Client: The target is a type II toxin-antitoxin system RelE/ParE family toxin from bacteria.

Target sequence: MKRLPAFFYALPSGREPVRDWLKELSFEDRRAIGEDIKDVEFAWPIGLPLCRPLREGLWEVRSSLPQGRNARVIFCERDGRMILLHAFIKKSPKTPASDIELALKRMKDIA

Starting minibinder: EEEEEEEELFKEFRRKKSKLRKLFAKLAKSGGDPEKLEELYEKLLRRLAIFYKAKIEEARRKNKQ

Modelled complex:
């Protein structure tokens, strides 16, 4: 039984950015990320190395992809749900600040 | 920051998690109770994460000294 079932954050338009992002990935990448999300759903609460707390109630799921790439899925817990707010492939040590700020904005947008 | 030991610990965690998932897939195919297997997998996954979290935190402490 899932301890924290995952749901896609939806913009006011109804678009679900993380769902759309996942659909654009290769099958292998989507599978790797999906398996990690499923582990969080079933084993929550769970921290490093799988999940890392960020700030203000945000968390990230940490996935490894082929060719040394790394994915991050930023989520929050709300009413027993894992709300998937934003996701990206880490490109460099350049800042995740814009990614975190976008996720914060979306988290505050949740009714 | 790059922490070379921390990154290796993360990779090791992922290898062990993959092995654990494969073992439980085999047990399910052998007729194990799916609900009990899922519950045991979750418990072992959590314990695995706790173990590697401790190793990562130890590595961070060493690197700060």
């Amino acid at each position: 039984m899932k301890r924290l079932p995952a749901f896609f954050y939806a913009l006011p338009s109804g678009r679900e950015p993380v769902r759309d992002w996942l659909k654009e990935l290769s099958f292998e990448d989507r599978r790797a990320i999906g398996e990690d999300i499923k582990d969080v759903e079933f084993a929550w609460p769970i921290g490093l190395p799988l999940c890392r707390p960020l700030r203000e109630g945000l968390w990230e799921v940490r996935s490894s992809l082929p060719q040394g790439r790394n994915a991050r899925v930023i989520f929050c817990e709300r009413d027993g749900r894992m709300i998937l707010l934003h996701a990206f492939i880490k490109k460099s040590p350049k800042t995740p600040a814009s990614d975190i700020e976008l996720a914060l904005k979306r988290m505050k947008d949740i009714a | 920051e790059e922490e070379e030991e921390e990154e290796e610990l993360f990779k090791e965690f992922r290898r062990k998690k993959s092995k654990l998932r494969k073992l439980f897939a085999k047990l399910a195919k052998s007729g194990g109770d799916p609900e009990k297997l899922e519950e045991l997998y979750e418990k072992l996954l959590r314990r695995l994460a706790i173990f590697y979290k401790a190793k990562i935190e130890e590595a961070r402490r060493k690197n700060k000294q």

Consultant: Every binding verdict here is computed from predicted structures, and nothing is measured.

Client: Would the first trial's substitutions, S18R, Y41R and E42V, hurt how this binder sticks to the target?

Consultant: No, they are predicted to help, and they carry forward. Binder Y41 hydrogen-bonds to target D39, whereas R41 forms a salt bridge with it. Binder V42 keeps the contact E42 has with target F42 and adds A43, though binder L45 loses target I46. Position 18 stays out of contact. Pairing a charge and putting a nonpolar side chain beside an aromatic ring may both contribute.

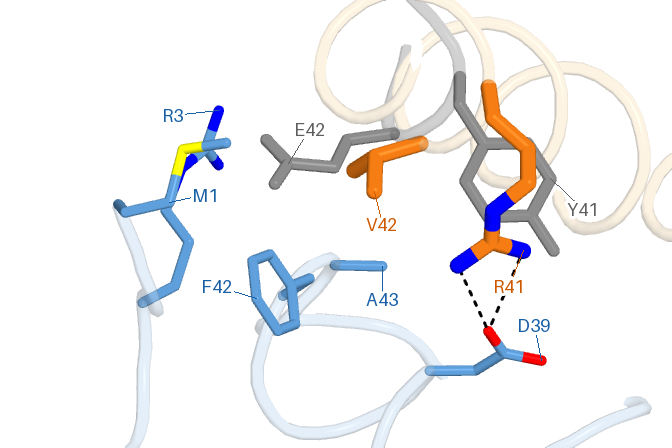
E42V and Y41R near target D39, F42 and A43, with old side chains gray, new ones orange and target residues blue. Throughout, dashed lines are the polar contacts of just the one model drawn; the text goes by what most predictions agree on, which may be fewer bonds.

Client: Do F10W, K11F, R14K and A28I strengthen or weaken the complex?

Consultant: They strengthen it in the prediction, giving the best design so far. At binder position 10, the larger ring keeps target P49 and R62 and trades L48 for S64. Binder K14 keeps arginine's hydrogen bond to the target R62 backbone, gives up S63 and S64, and gains a salt bridge with D36. Binder E7 also pairs with target R62. F11 only grazes the target and I28 has no steady contact, so positions 10 and 14 are the likelier contributors.

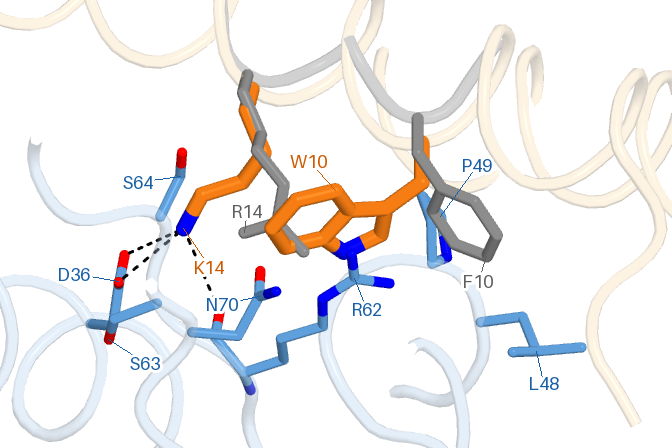
R14K and F10W near target D36, P49, R62 and S64.

Client: Do E6K, R21L and R46A undermine what the best design so far does well?

Consultant: Yes, predicted binding falls sharply, and the binder cannot be placed reliably. Leucine cannot reproduce binder R21's salt bridges with target E35 and D39, nor can alanine replace binder R46's hydrogen bonds to the target backbone at A43 and P45. Either loss could matter, while binder E6 has no steady contact to lose.

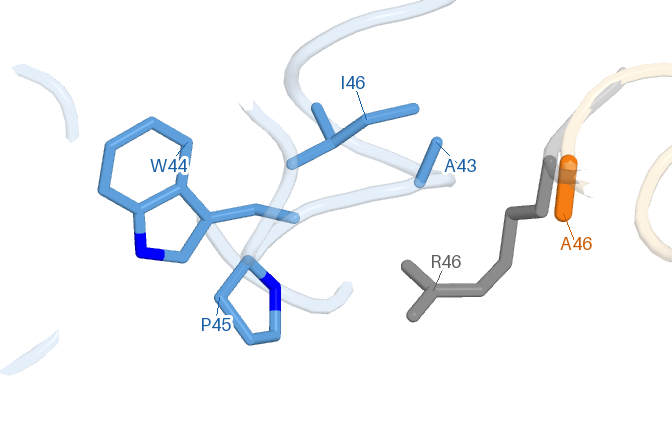
R46A laid onto the earlier design's pose, near target A43, W44 and P45.

Client: Is the F11I and R21E variant an improvement over the best design so far?

Consultant: No, it's predicted to be a large step backward. Binder E21 puts a negative charge beside target E35 and D39, the acids that arginine pairs with, so repulsion is the likely cause. Binder I11 loses only a glancing touch on target S64, though other binder contacts with target P49 and A43 also go.

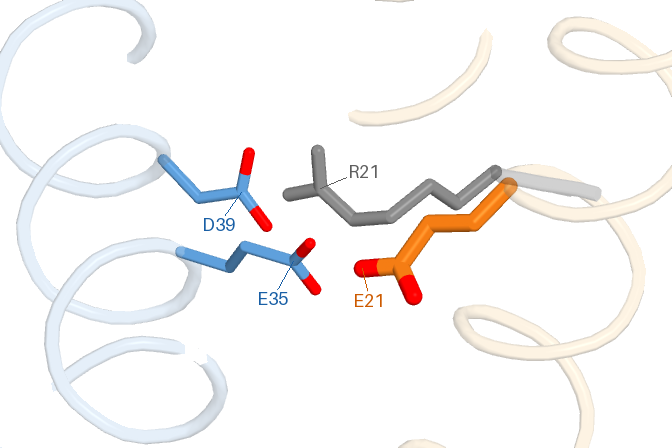
R21E beside target E35 and D39.

Client: Would E2Q, W10Y, K14Q and Y52W hurt binding?

Consultant: Yes, they're predicted to hurt badly. Binder Q14 still hydrogen-bonds to the target R62 backbone but, being neutral, loses the D36 salt bridge. Binder Y10 gains a hydrogen bond to that backbone while letting go of target P49 and S64. Binder W52 rests on target P49 as tyrosine does, and position 2 makes no contact. The lost charge is a plausible cause, but it isn't isolated.

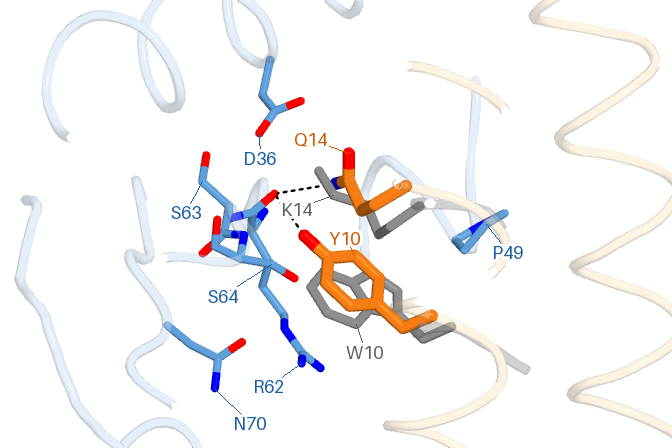
W10Y and K14Q near target D36, P49, R62 and S64.

Client: Do E2S, F13I and R46M strengthen or weaken the complex?

Consultant: They are expected to weaken it greatly, and no dependable bound arrangement emerges. Binder F13 normally lies against target P49 and L50, where a shorter, branched isoleucine may fit poorly. Methionine is long like binder R46, but its side chain cannot donate hydrogen bonds to the target backbone. Both explanations rest on the old contacts alone.

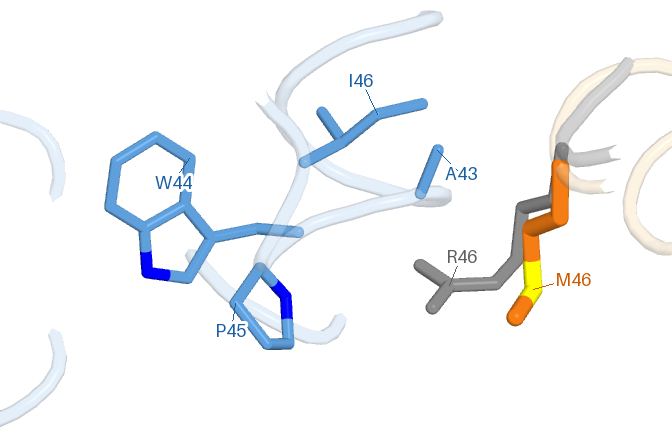
R46M laid onto the earlier design's pose, near target A43, P45 and I46.

Client: Do F11R and K17A undermine the best design so far?

Consultant: Yes, severely, according to the prediction. Binder K17 forms salt bridges with target D36 and D39 and touches L50, and alanine reaches none of them. Binder R11 finds no steady partner, and W10 slips off target P49. Stripping a polar partner from those acids probably accounts for much of the loss.

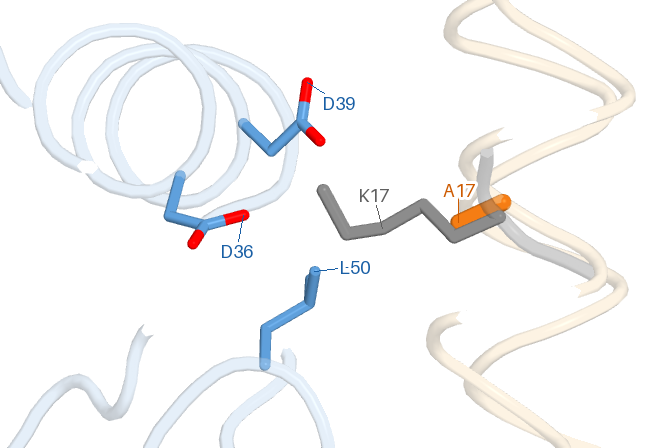
K17A near target D36, D39 and L50.

Client: Is the variant with F11Y, K14R, K17H and K53W an improvement?

Consultant: No, it's computed to be far worse. Binder H17 replaces two salt bridges with a hydrogen bond to target D39. Binder R14 keeps target D36 but loses the R62 backbone. Binder W53 touches target L48 as lysine does, and Y11 has no steady contact. Contacts with target S64, P45 and I46 also disappear, so the bulkier side chains may together disturb the fit.

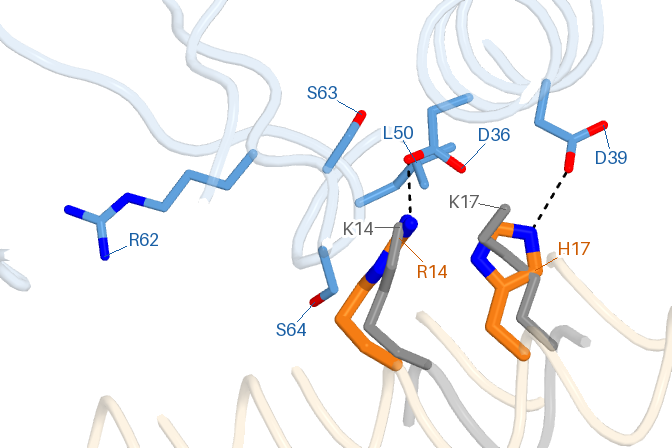
K14R and K17H near target D36, D39 and R62.

Client: Would E1F and E2D hurt how the binder sticks?

Consultant: No, the prediction shows no real effect. Both sit at the binder's N-terminal tip, without steady target contact before or after, and neither is kept.

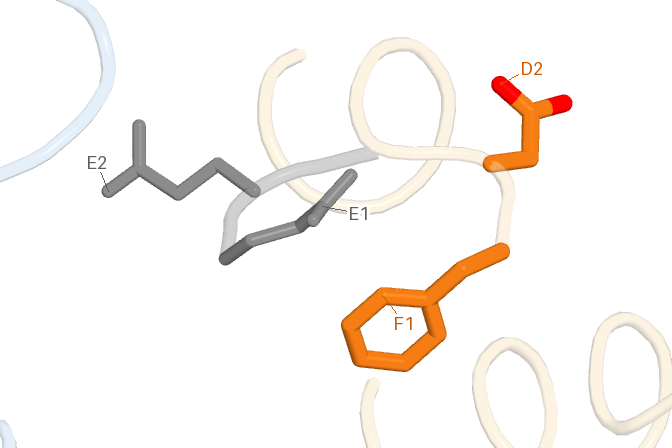
E1F and E2D, with the old binder laid onto the new pose and no target residue close enough to draw.

Client: Do K17N and I50L strengthen or weaken the complex?

Consultant: They strengthen the modelled complex, and both join the best design so far. Binder N17 exchanges lysine's salt bridges for a hydrogen bond to target D39, while binder R21 picks up target D36. Binder position 50 stays out of contact. Perhaps a compact polar residue serves D39 while leaving R21 room. Yet the H17 variant shows the same pairings and fares poorly, so these contacts don't fully explain the gain.

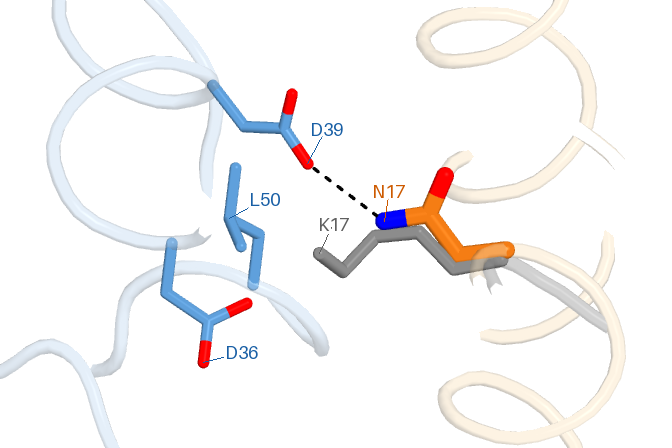
K17N near target D36, D39 and L50.

Client: Do W10H, K14V, L23K and R46K undermine what that design does well?

Consultant: Yes, expected binding drops steeply, leaving the binder's placement uncertain. Valine cannot make binder K14's salt bridge with target D36, and histidine offers less surface than binder W10 to target P49, R62 and S64. Lysine has fewer hydrogen-bond donors than binder R46, while L23 has no contact to lose. This trial cannot separate their effects.

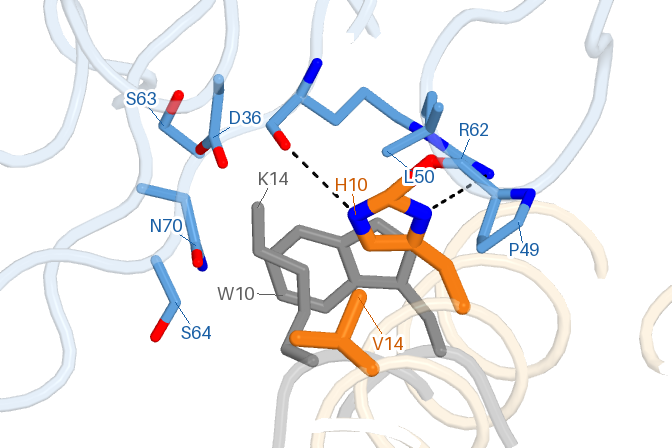
W10H and K14V near target D36, P49, R62 and S64.

Client: Is the F13M, R21H and A49L variant an improvement?

Consultant: No, it's a big predicted setback. Binder H21 touches target E35 and hydrogen-bonds to D39, but the shorter, mostly neutral histidine lacks arginine's salt bridges with E35, D36 and D39. Binder M13 loses target L50, which binder L49 now reaches along with P49. That added packing apparently cannot offset the losses.

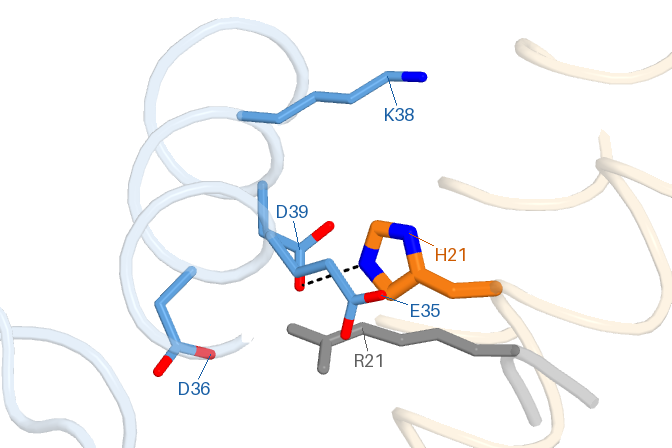
R21H near target E35, D36, K38 and D39.

Client: Would E3A, W10Y and R46K hurt binding?

Consultant: No, predicted binding is about level, so the best design so far stays. Binder A3 loses target K94. Binder Y10 again trades target P49 and S64 for a hydrogen bond to the R62 backbone. Binder K46 still touches target A43 without arginine's backbone bonds, and binder E38 pairs with target K38. Tolerance of W10Y and R46K here shifts suspicion toward their earlier companions, especially the substitutions at position 14.

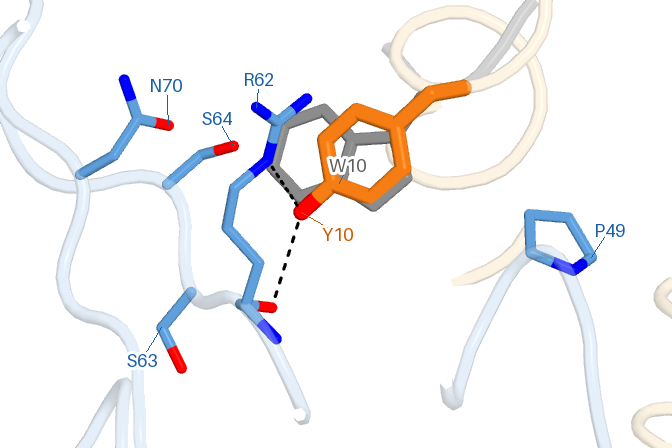
W10Y near target P49, R62 and S64.

Client: Do K14V and K53R strengthen or weaken the complex?

Consultant: They weaken it greatly in the prediction, and the binder shifts. Binder V14 touches target P49 instead of holding D36 and the R62 backbone. Binder R53 loses lysine's contact with target L48, and binder E7 parts from target R62. This again suggests that K14 matters, although K53R may share the blame.

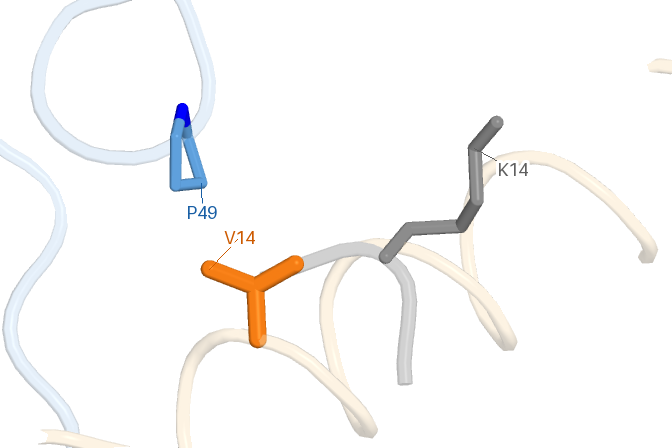
K14V near target P49, with the old binder laid onto the new pose.

Client: Do R41M, V42M and L45R undermine the best design so far?

Consultant: Yes, the computed loss is large. Binder M41 gives up the salt bridge with target D39, and binder M42 keeps target F42 but trades A43 for K38. Where binder L45 simply leans on target D39, R45 pairs with both E35 and D39. Meanwhile binder R21 loses target E35 and D36, so the new arginine may be competing with it for the same acids.

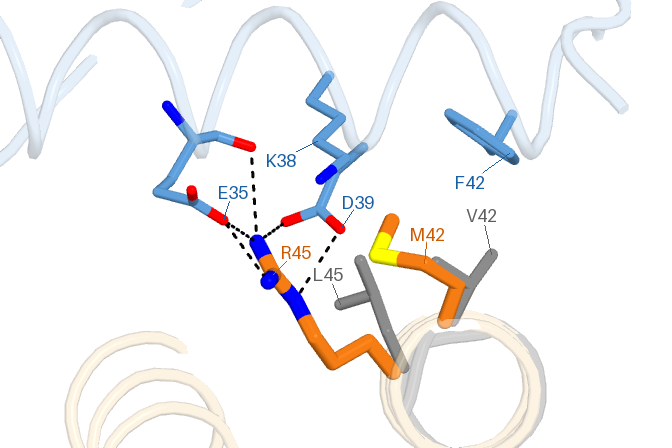
V42M and L45R near target E35, K38, D39 and F42, with the old binder laid onto the new pose.

Client: Is the variant with E7N, F13Y, E38R and R60E an improvement?

Consultant: No, it's predicted to be a step backward. Binder N7 loses the salt bridge with target R62. Binder Y13 keeps target P49 but loses L50, perhaps because its hydroxyl suits that nonpolar spot poorly. Two marginal positions gain contact, binder R38 against target F42 and binder E60 in a salt bridge with target R52, apparently without making up the difference.

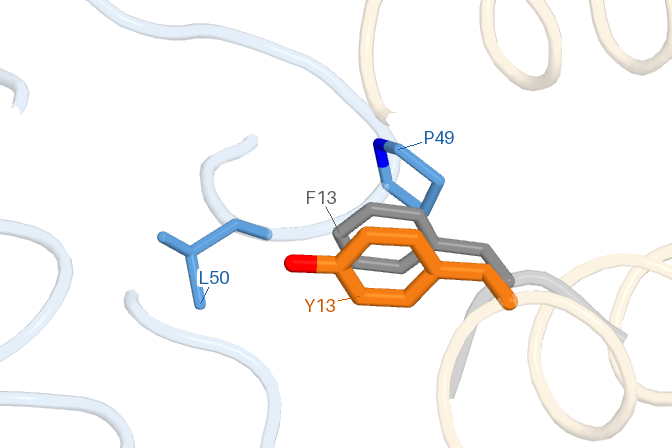
F13Y beside target P49 and L50.

Client: Would L45H, R46N and I56L hurt how the binder sticks?

Consultant: Yes, they're predicted to hurt a great deal, with no trustworthy placement to inspect. Asparagine may be too short to reach the target backbone at A43, W44 and P45 as binder R46 does. The other substitutions could disturb how binder L45 meets target D39 and binder I56 meets target P49.

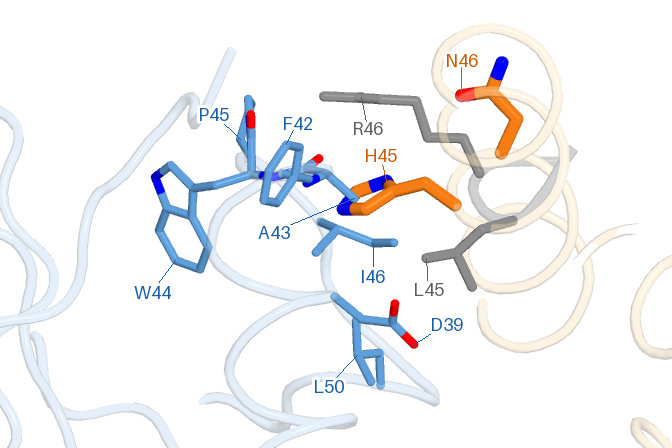
R46N and L45H laid onto the earlier design's pose, near target D39, A43, W44 and P45.

Client: Which design comes out best overall?

Consultant: The one from the tenth trial, with a confidently modelled interface and far better predicted binding than the start. It carries F10W, K11F, R14K, K17N, S18R, A28I, Y41R, E42V and I50L.

Final sequence: EEEEEEEELWFEFKRKNRKLRKLFAKLIKSGGDPEKLEELRVKLLRRLALFYKAKIEEARRKNKQ

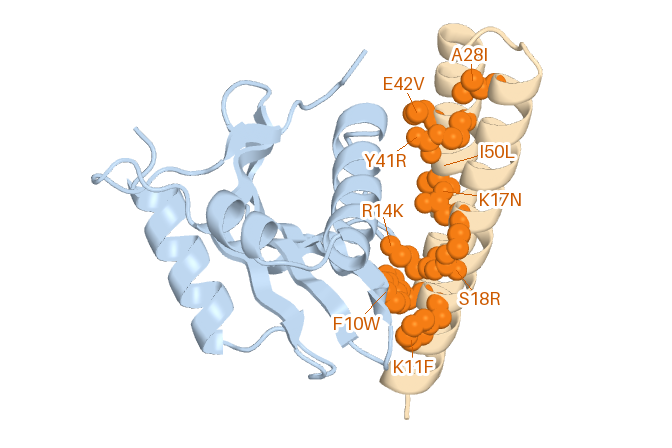
The whole final complex, with the target pale blue, the binder pale orange and side chains that differ from the start as orange spheres.

Client: What does this target want from a binder?

Consultant: The predictions favor positive and polar partners for the target's acidic helix at E35, D36 and D39: lysine at binder position 14, arginine at 21 and 41, and asparagine at 17. Binder E7 supplies the opposite charge for target R62.

They also favor nonpolar packing alongside. Binder W10, F13, Y52 and I56 gather around target P49, with tyrosine tolerated at 10 in one combination, and binder V42 covers target F42 and A43. Binder position 46 seems to need a long, positive side chain, either arginine bonding to the target backbone or, in that same combination, lysine.

In the binder, the predictions argue against replacing R21, putting a neutral residue at 14, cutting 17 down to alanine, changing F13 or adding an arginine at 45. Because the substitutions come in groups, each single-position preference remains an inference.